A tryptophan, set in a helix alongside lysine, leucine and isoleucine, is the lone aromatic residue of this site on a toxin from Paraglaciecola. The binder is a nanobody, and both chains are numbered sequentially. All structures and outcomes here are unverified predictions from a structural model.

Target sequence: MNVKLSKLAKEDLIDIWLYGENNLGAMSADRYLDSLDVFLRYLIHFPEKFPLRQEFQPSVRLAPFKSHLVVYIHTEKYIQIVRVLHQSMDMPNQI

Starting nanobody: EVQLVESGGGVVQPGGSLRLSCVASRIDLSETRNAWYRQTPGNQRDWLATILAIGFGLYADSVKGRFTVSRDNAKNTVYLQMNSLRPEDTALYYCRDNSYEYWGQGTLVTVSS

In silico complex, binder last:
């Protein structure tokens, strides 16, 4: 299974790390990012665990993880992590 | 005792390249998240790059496009490939295993103008 991490998803991860370090402390930020890293690996092994959400265009899968939502696509032989959004953010409406 | 050892530092001209290595004893760096930092005298350590357990690198804006983090699981080693070095990159470079909060002792990089 090939995995891709979009440019925006990489930026989301950096933002999560920086927010945690600045507001919660480096130890808490590290633990959170480590947990998220493990969860992304779980998705690679079980790419269809979370249902396809056809109300989005393009259709995506949404995997809840603590206070974030991992937005991803599973096509053919790869999984693409599209975004990692805080659950309090409005979901993207446009495609 | 767990120990992280950086190596590969040295003196290089602007525009040059260096590859730093971080080797761990008594912990397995494979499939963990590891990071590189640097420090100049009188300043806090600056985050540069992180390699995720899933294998992707994340980079600070100051080094994006010039530095590449990688891991060799067979050698229990994390690398930082530094290209297009600038005098501003002169610093003591540290690796860190974020899972266990261990730091290396640092390796000095000097970019002489």
């Amino acid at each position: 299974m090939n995995v891709k991490l979009s440019k925006l998803a990489k930026e989301d991860l950096i933002d999560i790390w920086l927010y945690g370090e600045n507001n919660l402390g480096a130890m808490s930020a590290d633990r959170y990012l480590d947990s998220l890293d493990v969860f992304l690996r779980y998705l690679i092994h079980f790419p269809e665990k979370f249902p396809l959400r056809q109300e989005f265009q393009p259709s995506v899968r949404l995997a809840p993880f603590k206070s974030h939502l991992v937005v991803y696509i599973h096509t053919e032989k790869y999984i693409q992590i599209v975004r990692v959004l805080h659950q309090s953010m409005d979901m993207p409406n446009q495609i | 005792e767990v120990q992280l050892v950086e190596s590969g530092g040295g003196v290089v001209q602007p525009g040059g390249s260096l590859r730093l290595s971080c080797v761990a004893s008594r912990i397995d760096l494979s499939e963990t998240r590891n990071a590189w930092y640097r420090q100049t005298p009188g300043n806090q350590r600056d985050w540069l790059a992180t390699i995720l357990a899933i294998g992707f690198g994340l980079y600070a804006d100051s080094v994006k496009g010039r530095f590449t983090v990688s891991r060799d699981n067979a050698k229990n080693t994390v690398y930082l490939q530094m290209n297009s070095l600038r005098p501003e990159d002169t610093a003591l470079y540290y690796c860190r295993d974020n899972s266990y909060e261990y730091w290396g002792q640092g390796t000095l990089v000097t970019v002489s103008s």

Besides that tryptophan, Trp17, the target offers hydrophobic residues on strand and helix, an acidic stretch of Asp30, Asp34 and Asp37, and the basic Arg41. The starting nanobody pairs Glu31 and Arg33 of CDR1 with target charges and lays CDR2 against the hydrophobic surface.

## Trial 1

With L52T+Y59E installed, the nanobody is predicted to bind about as well as before. In CDR2, Leu52 rests on the target's Asp37, whereas Thr52 rests on Leu33. Tyr59 only grazes the target's Ile14, while Glu59 forms a salt bridge with Lys10. Elsewhere, binder Ala53 gains a backbone hydrogen bond to target Arg41 and binder Ile54 loses its bond to Asp37. Gains and losses may cancel, and the starting design stays.

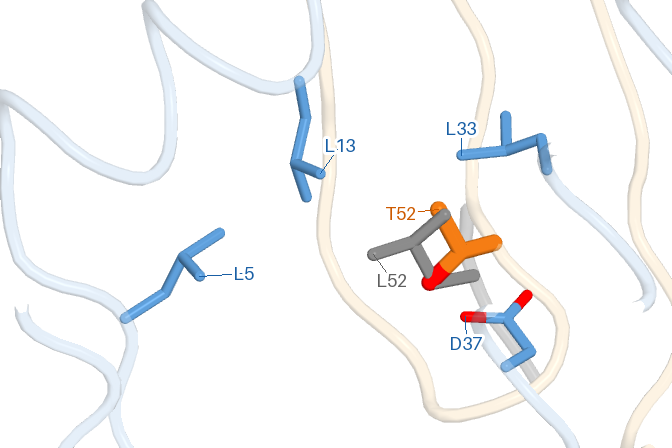
L52T near target Leu33 and Asp37, with the old side chain gray, the new one orange and target residues blue. Throughout, dashed lines are the polar contacts of just the one model drawn; the text goes by what most predictions agree on, which may be fewer bonds.

## Trial 2

The A53P variant, modelled with the target, appears to be a far weaker binder. Ala53 hydrogen-bonds through its backbone to the target's Asp37, and the variant has no reliable placement. Proline lacks an amide hydrogen and restricts the backbone, which this version of CDR2 may not accommodate.

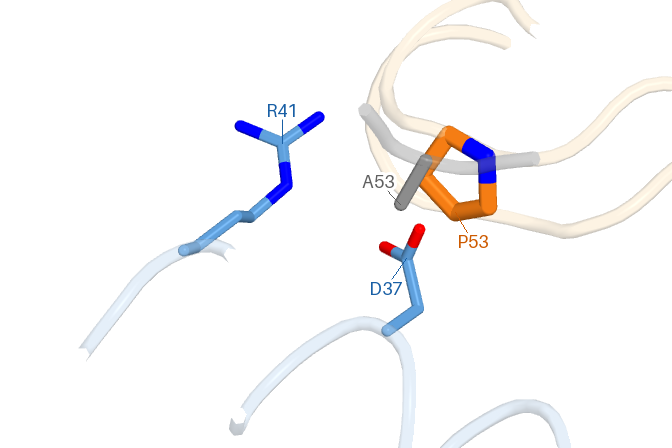
A53P beside target Asp37 and Arg41.

## Trial 3

Compared with the best design so far, F56L is predicted to bind worse. Phe56 in CDR2 lies against the target's Val3, Lys4 and Leu5. The variant's position is uncertain, but leucine probably covers that stretch less well than a broad ring.

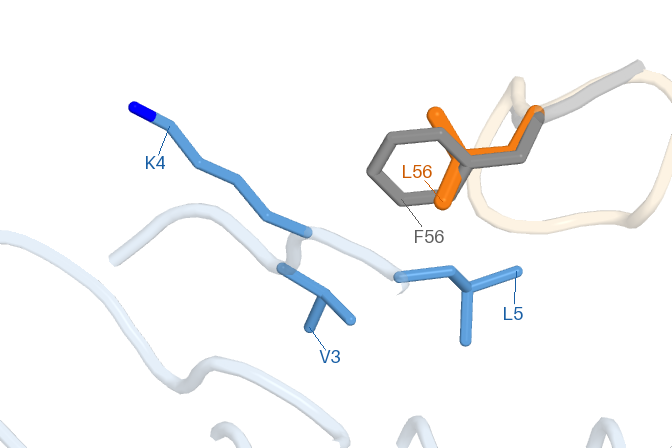
F56L beside target Val3, Lys4 and Leu5.

## Trial 4

Per the model, L29V probably leaves recognition of the target intact. Neither side chain at this CDR1 position keeps a steady hold on the target. The mutation is not adopted.

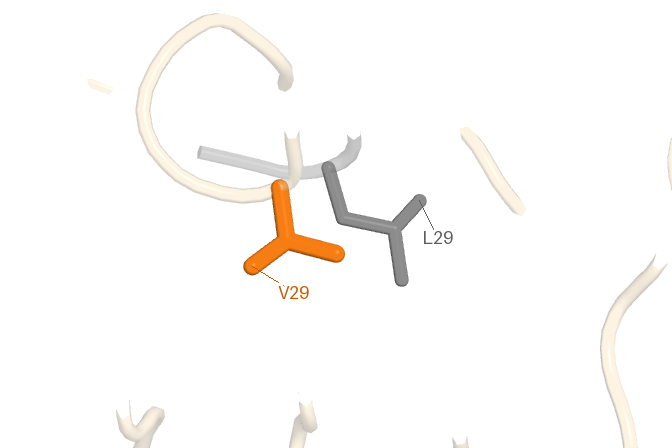
L29V, with no target residue close enough to draw.

## Trial 5

If R33K+F56L+L58K+E101D is introduced, the predicted result is weaker binding. Binder Arg33 forms salt bridges with the target's Asp30 and Asp34, which lysine may span less well. Lys58 puts a charge where leucine meets the target's Lys10, Leu13 and Ile14. The model cannot settle on a complex, and F56L is already unfavorable alone.

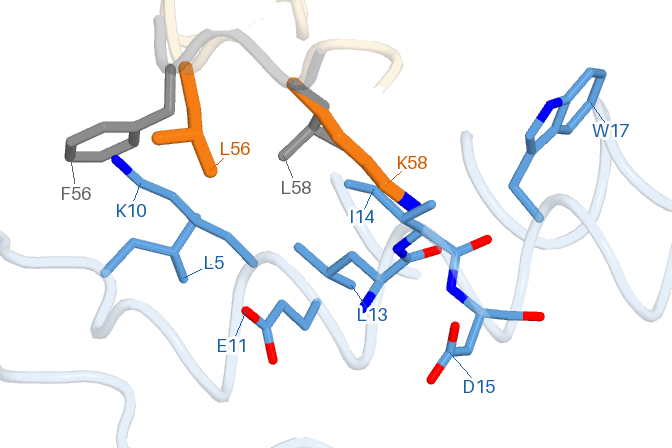
F56L and L58K, laid onto the earlier design's pose, near target Leu5, Lys10, Leu13 and Ile14.

## Trial 6

When L52R+Y59D is introduced, predicted binding falls sharply. Arginine might seem a natural partner for the target's Asp37, but no dependable complex emerges. Position 52 is also near the target's leucines, which may suit a charge poorly, although Asp59 could share the blame.

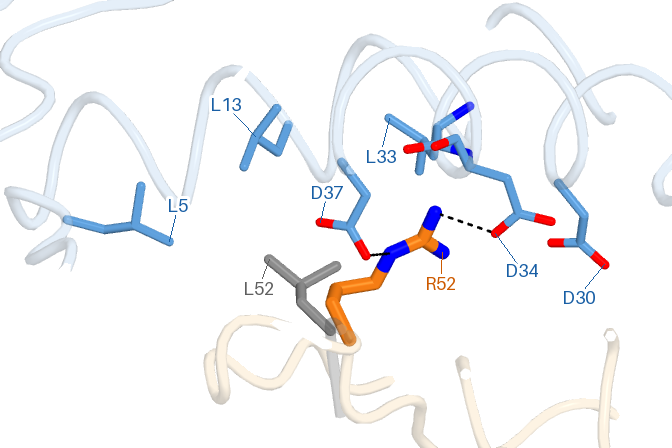
L52R among target Leu13, Leu33, Asp34 and Asp37.

## Trial 7

With R33F+L52K+R96G+N98Y installed, the nanobody is expected to be an inferior binder. Phenylalanine and glycine cannot reproduce the salt bridges that Arg33 and CDR3's Arg96 make with the target's Asp30. That is a plausible cost, though the placement is unresolved and no mutation is isolated.

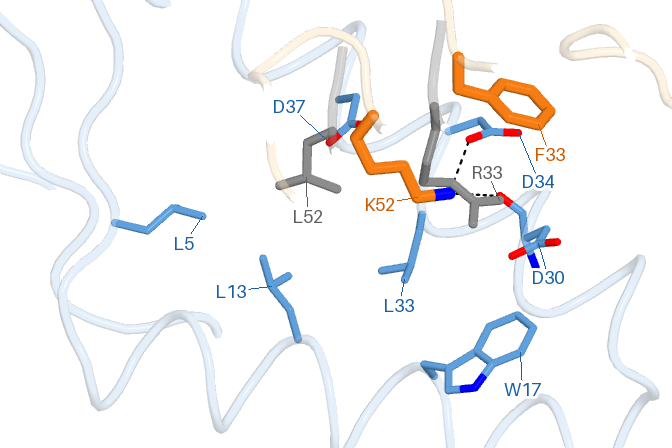
L52K and R33F near target Asp30, Leu33, Asp34 and Asp37.

## Trial 8

The modelled L52F+G57Q+N98D+S99N variant is seemingly a weaker binder. Gly57 and Ser99 have no steady target contact, but Asn98 in CDR3 touches the target's Asp30, where an aspartate might be repelled in this arrangement. Without a trustworthy complex, the cause stays open.

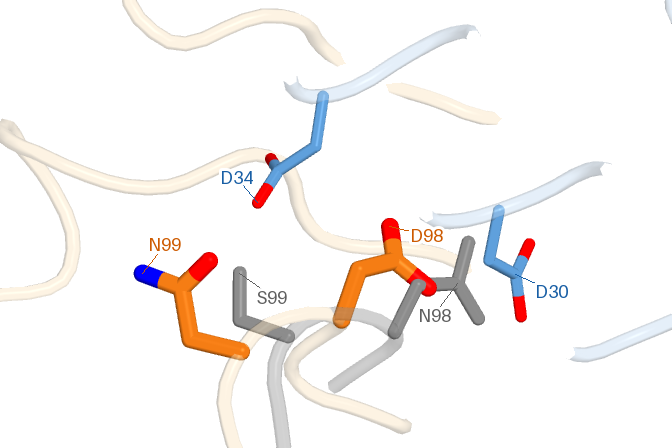
N98D and S99N near target Asp30 and Asp34.

## Trial 9

Against the best design so far, L52N is predicted to bind worse. The model cannot place the variant reliably. A polar amide may be a poor substitute for leucine's nonpolar surface, even beside the target's Asp37.

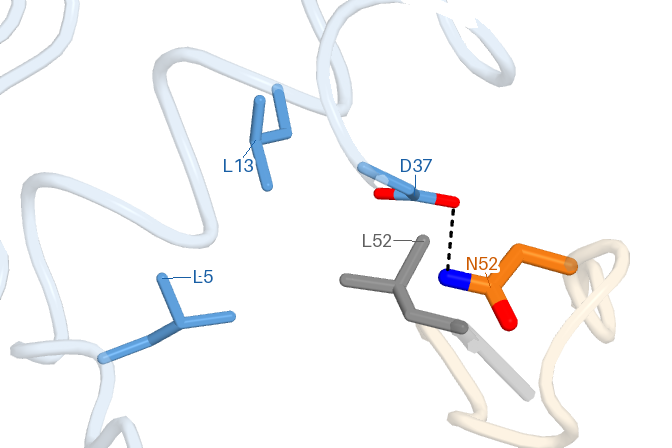
L52N near target Leu5, Leu13 and Asp37.

## Trial 10

Per the model, N98H probably impairs recognition of the target. A bulkier ring may fit poorly where Asn98 meets the target's Asp30, but the variant's contacts are uncertain. The starting design remains the best design so far.

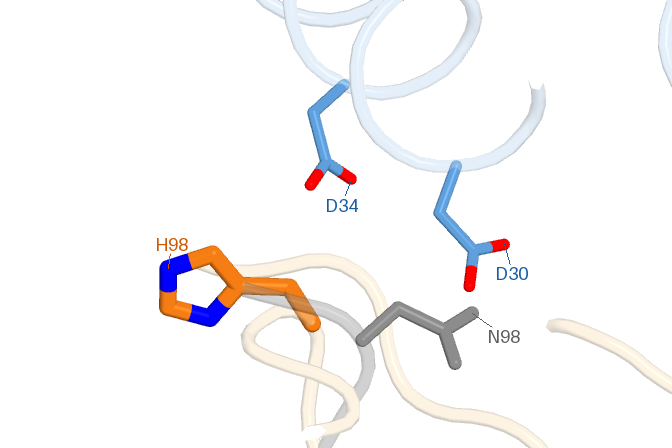
N98H near target Asp30 and Asp34.

## Trial 11

If L52W+A53P+Y59K+E101G is introduced, the model forecasts improved binding. Where Leu52 touches the target's Asp37, Trp52 spreads over Leu33, Asp34 and Asp37 and hydrogen-bonds to Asp34. An indole, with a broad face and an NH donor, suits such a mixed surface. Pro53 trades alanine's backbone bond for packing against the target's Asp37 and Arg41. Lys59 and Gly101 make no steady contact.

The nanobody also shifts: its Ile54 reaches the target's Leu5, and its Phe56 moves off Val3 onto Lys10, Leu13, Ile14 and Leu33. The new arrangement may explain why proline, so costly alone, is now accepted. No mutation can be credited separately, and all four are carried forward.

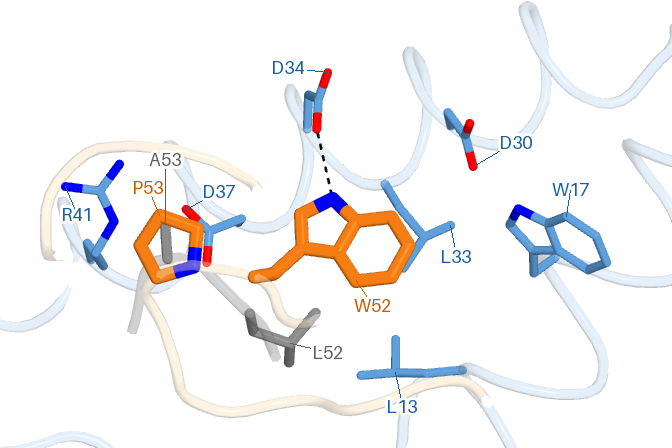
L52W and A53P near target Leu33, Asp34, Asp37 and Arg41.

## Trial 12

When E31R+W52F+I54L+F56M is introduced into the new best design so far, predicted binding is greatly weakened. Arg31 replaces the acidic partner of the target's Arg41 with a like charge, and Phe52 has no donor for Asp34. Leu54 and Met56 reshape the hydrophobic contact. Any could matter, as no clear complex emerges.

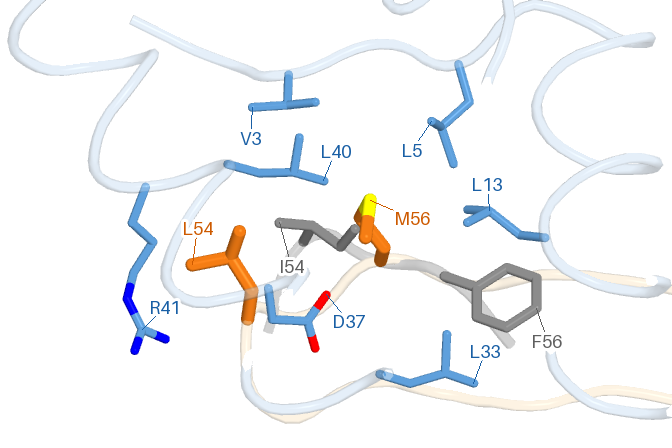
F56M and I54L near target Leu5, Leu13, Leu33 and Leu40.

## Trial 13

With E31D+R33Y+W52Y+P53G installed, the nanobody is predicted to be a much poorer binder. Tyr33 lacks the charge that pairs with the target's Asp30 and Asp34, Asp31 has less reach toward Arg41, and Gly53 has no side chain to pack. These are possible causes only, since the model finds no firm placement.

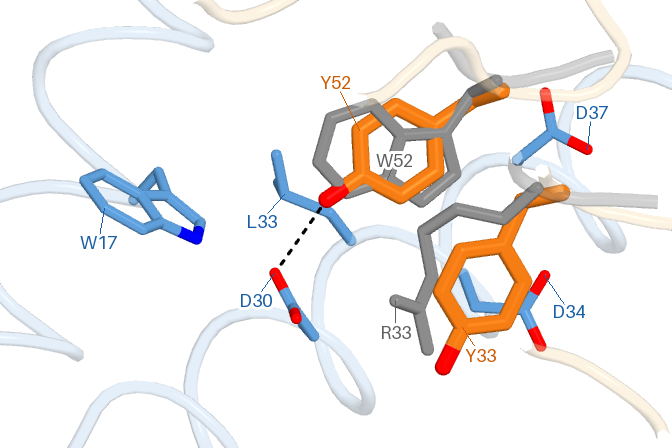
W52Y and R33Y near target Asp30, Leu33, Asp34 and Asp37.

## Trial 14

The N98D variant, modelled with the target, is seemingly a stronger binder. Since the shift, position 98 has no steady target contact, as either asparagine or aspartate, so contacts do not explain the gain. The mutation, also part of the weaker variant in trial 8, is now kept.

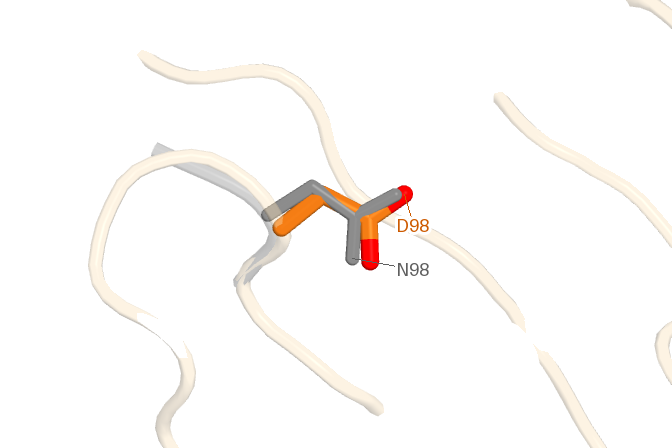
N98D, with no target residue close enough to draw.

## Trial 15

Set against the best design so far, R33Y+W52F+I54D+F56L is predicted to bind far worse. The side chains that bond to the target's Asp34 are both replaced. Asp54 also puts an acid beside the target's Asp37, Leu5 and Leu40, where isoleucine packs. The complex is too uncertain to apportion the loss.

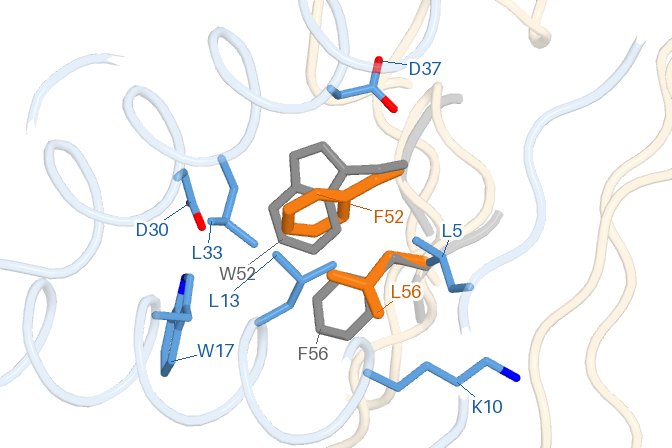
W52F and F56L, laid onto the earlier design's pose, near target Leu13, Leu33 and Asp37.

## Trial 16

Per the model, L29V+Y100N probably enhances recognition of the target. Neither position has a steady target contact before or after, though binder Arg33 gains packing against the target's Asp34. L29V makes little difference in trial 4, which hints at CDR3's Asn100, but the background has changed. Both are carried forward.

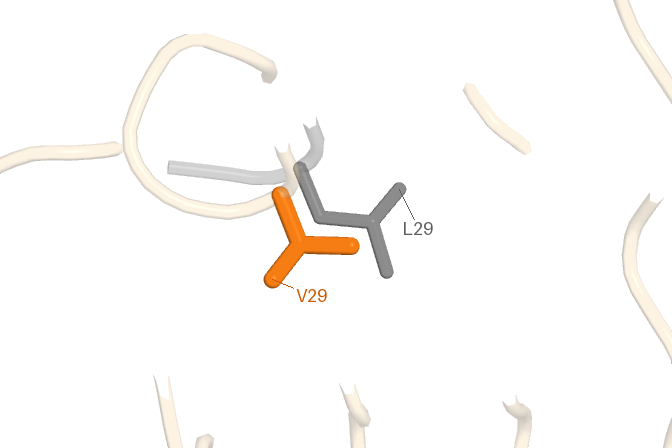
L29V, with no target residue near enough to show.

## Trial 17

If E31V+R33K+F56Y+L58F is introduced, the prediction is a large impairment. Val31 cannot form a salt bridge with the target's Arg41, and Tyr56 brings a hydroxyl to a largely hydrophobic patch. Phe58 enlarges the side chain that now rests on the target's Trp17. With the placement in doubt, these remain suspects.

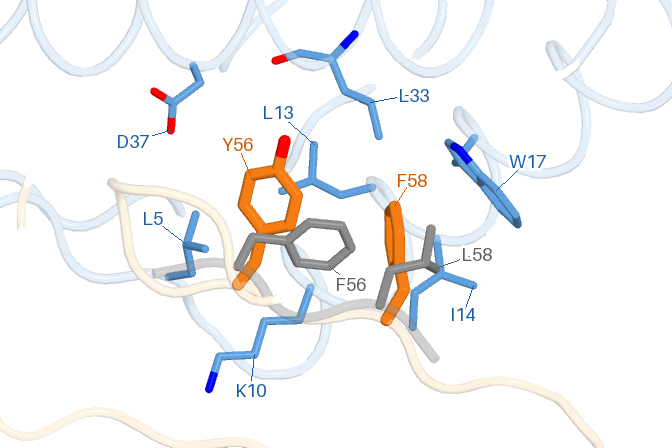
F56Y and L58F near target Leu13, Ile14, Trp17 and Leu33.

## Trial 18

When E31T+W52V+F56I+L58I is introduced, computed binding drops steeply. Thr31 gives up the charge facing the target's Arg41, while Val52 and Ile56 replace broad rings with smaller, branched groups. Lost coverage is a likely cost, though the model yields no reliable complex.

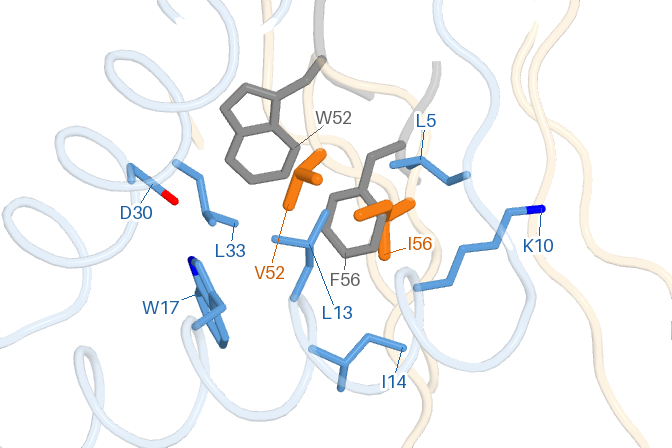
F56I and W52V near target Leu13, Ile14, Asp30 and Leu33.

## Trial 19

With P53I installed, the nanobody is predicted to be a far inferior binder. Like proline, Ile53 lies against the target's Asp37 and Arg41, and it adds a backbone hydrogen bond to Asp37. However, binder Ile54 loses contact with target Arg41, and binder Phe56 with Lys10. Proline may be holding this version of CDR2 in a shape that serves its neighbors, so it stays.

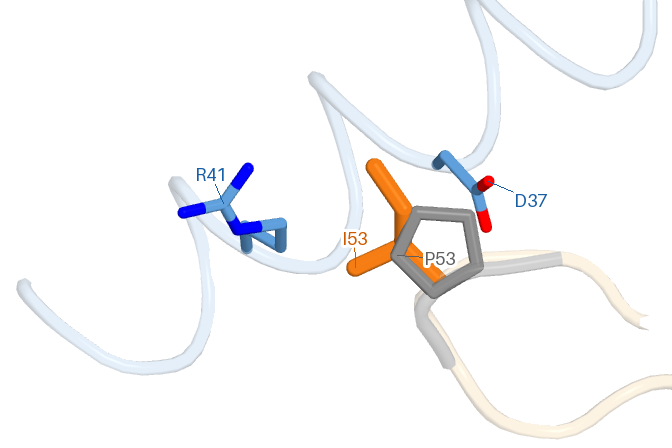
P53I beside target Asp37 and Arg41.

## What the target wants

The best design overall comes from trial 16 and carries L29V+L52W+A53P+Y59K+N98D+Y100N+E101G. It is predicted to bind far better than the start, with a confidently modelled interface.

Final nanobody: EVQLVESGGGVVQPGGSLRLSCVASRIDVSETRNAWYRQTPGNQRDWLATIWPIGFGLKADSVKGRFTVSRDNAKNTVYLQMNSLRPEDTALYYCRDDSNGYWGQGTLVTVSS

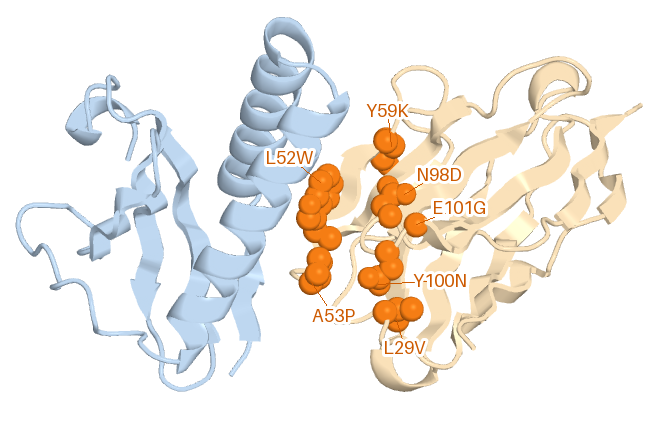
The whole final complex, with the target pale blue, the binder pale orange and side chains that differ from the start as orange spheres.

The predictions favor complementary charges in CDR1: Glu31 for the target's Arg41, and Arg33 for its Asp30 and Asp34. In CDR2, they favor Trp52, covering the target's Asp30, Leu33 and Asp37 while bonding to Asp34, together with a compact, rigid Pro53. Hydrophobic side chains complete the interface, with Ile54 against the target's Leu5 and Leu40, Phe56 across Leu5, Lys10, Leu13, Ile14 and Leu33, and Leu58 on Trp17. Asp98 and Asn100 in CDR3 accompany predicted gains without steady contact.

The predictions argue against removing the CDR1 charges, shrinking the aromatic rings or putting charges at the hydrophobic positions, though most of that evidence comes from combined mutations. They also disfavor isoleucine in place of Pro53, and proline introduced alone into the starting loop.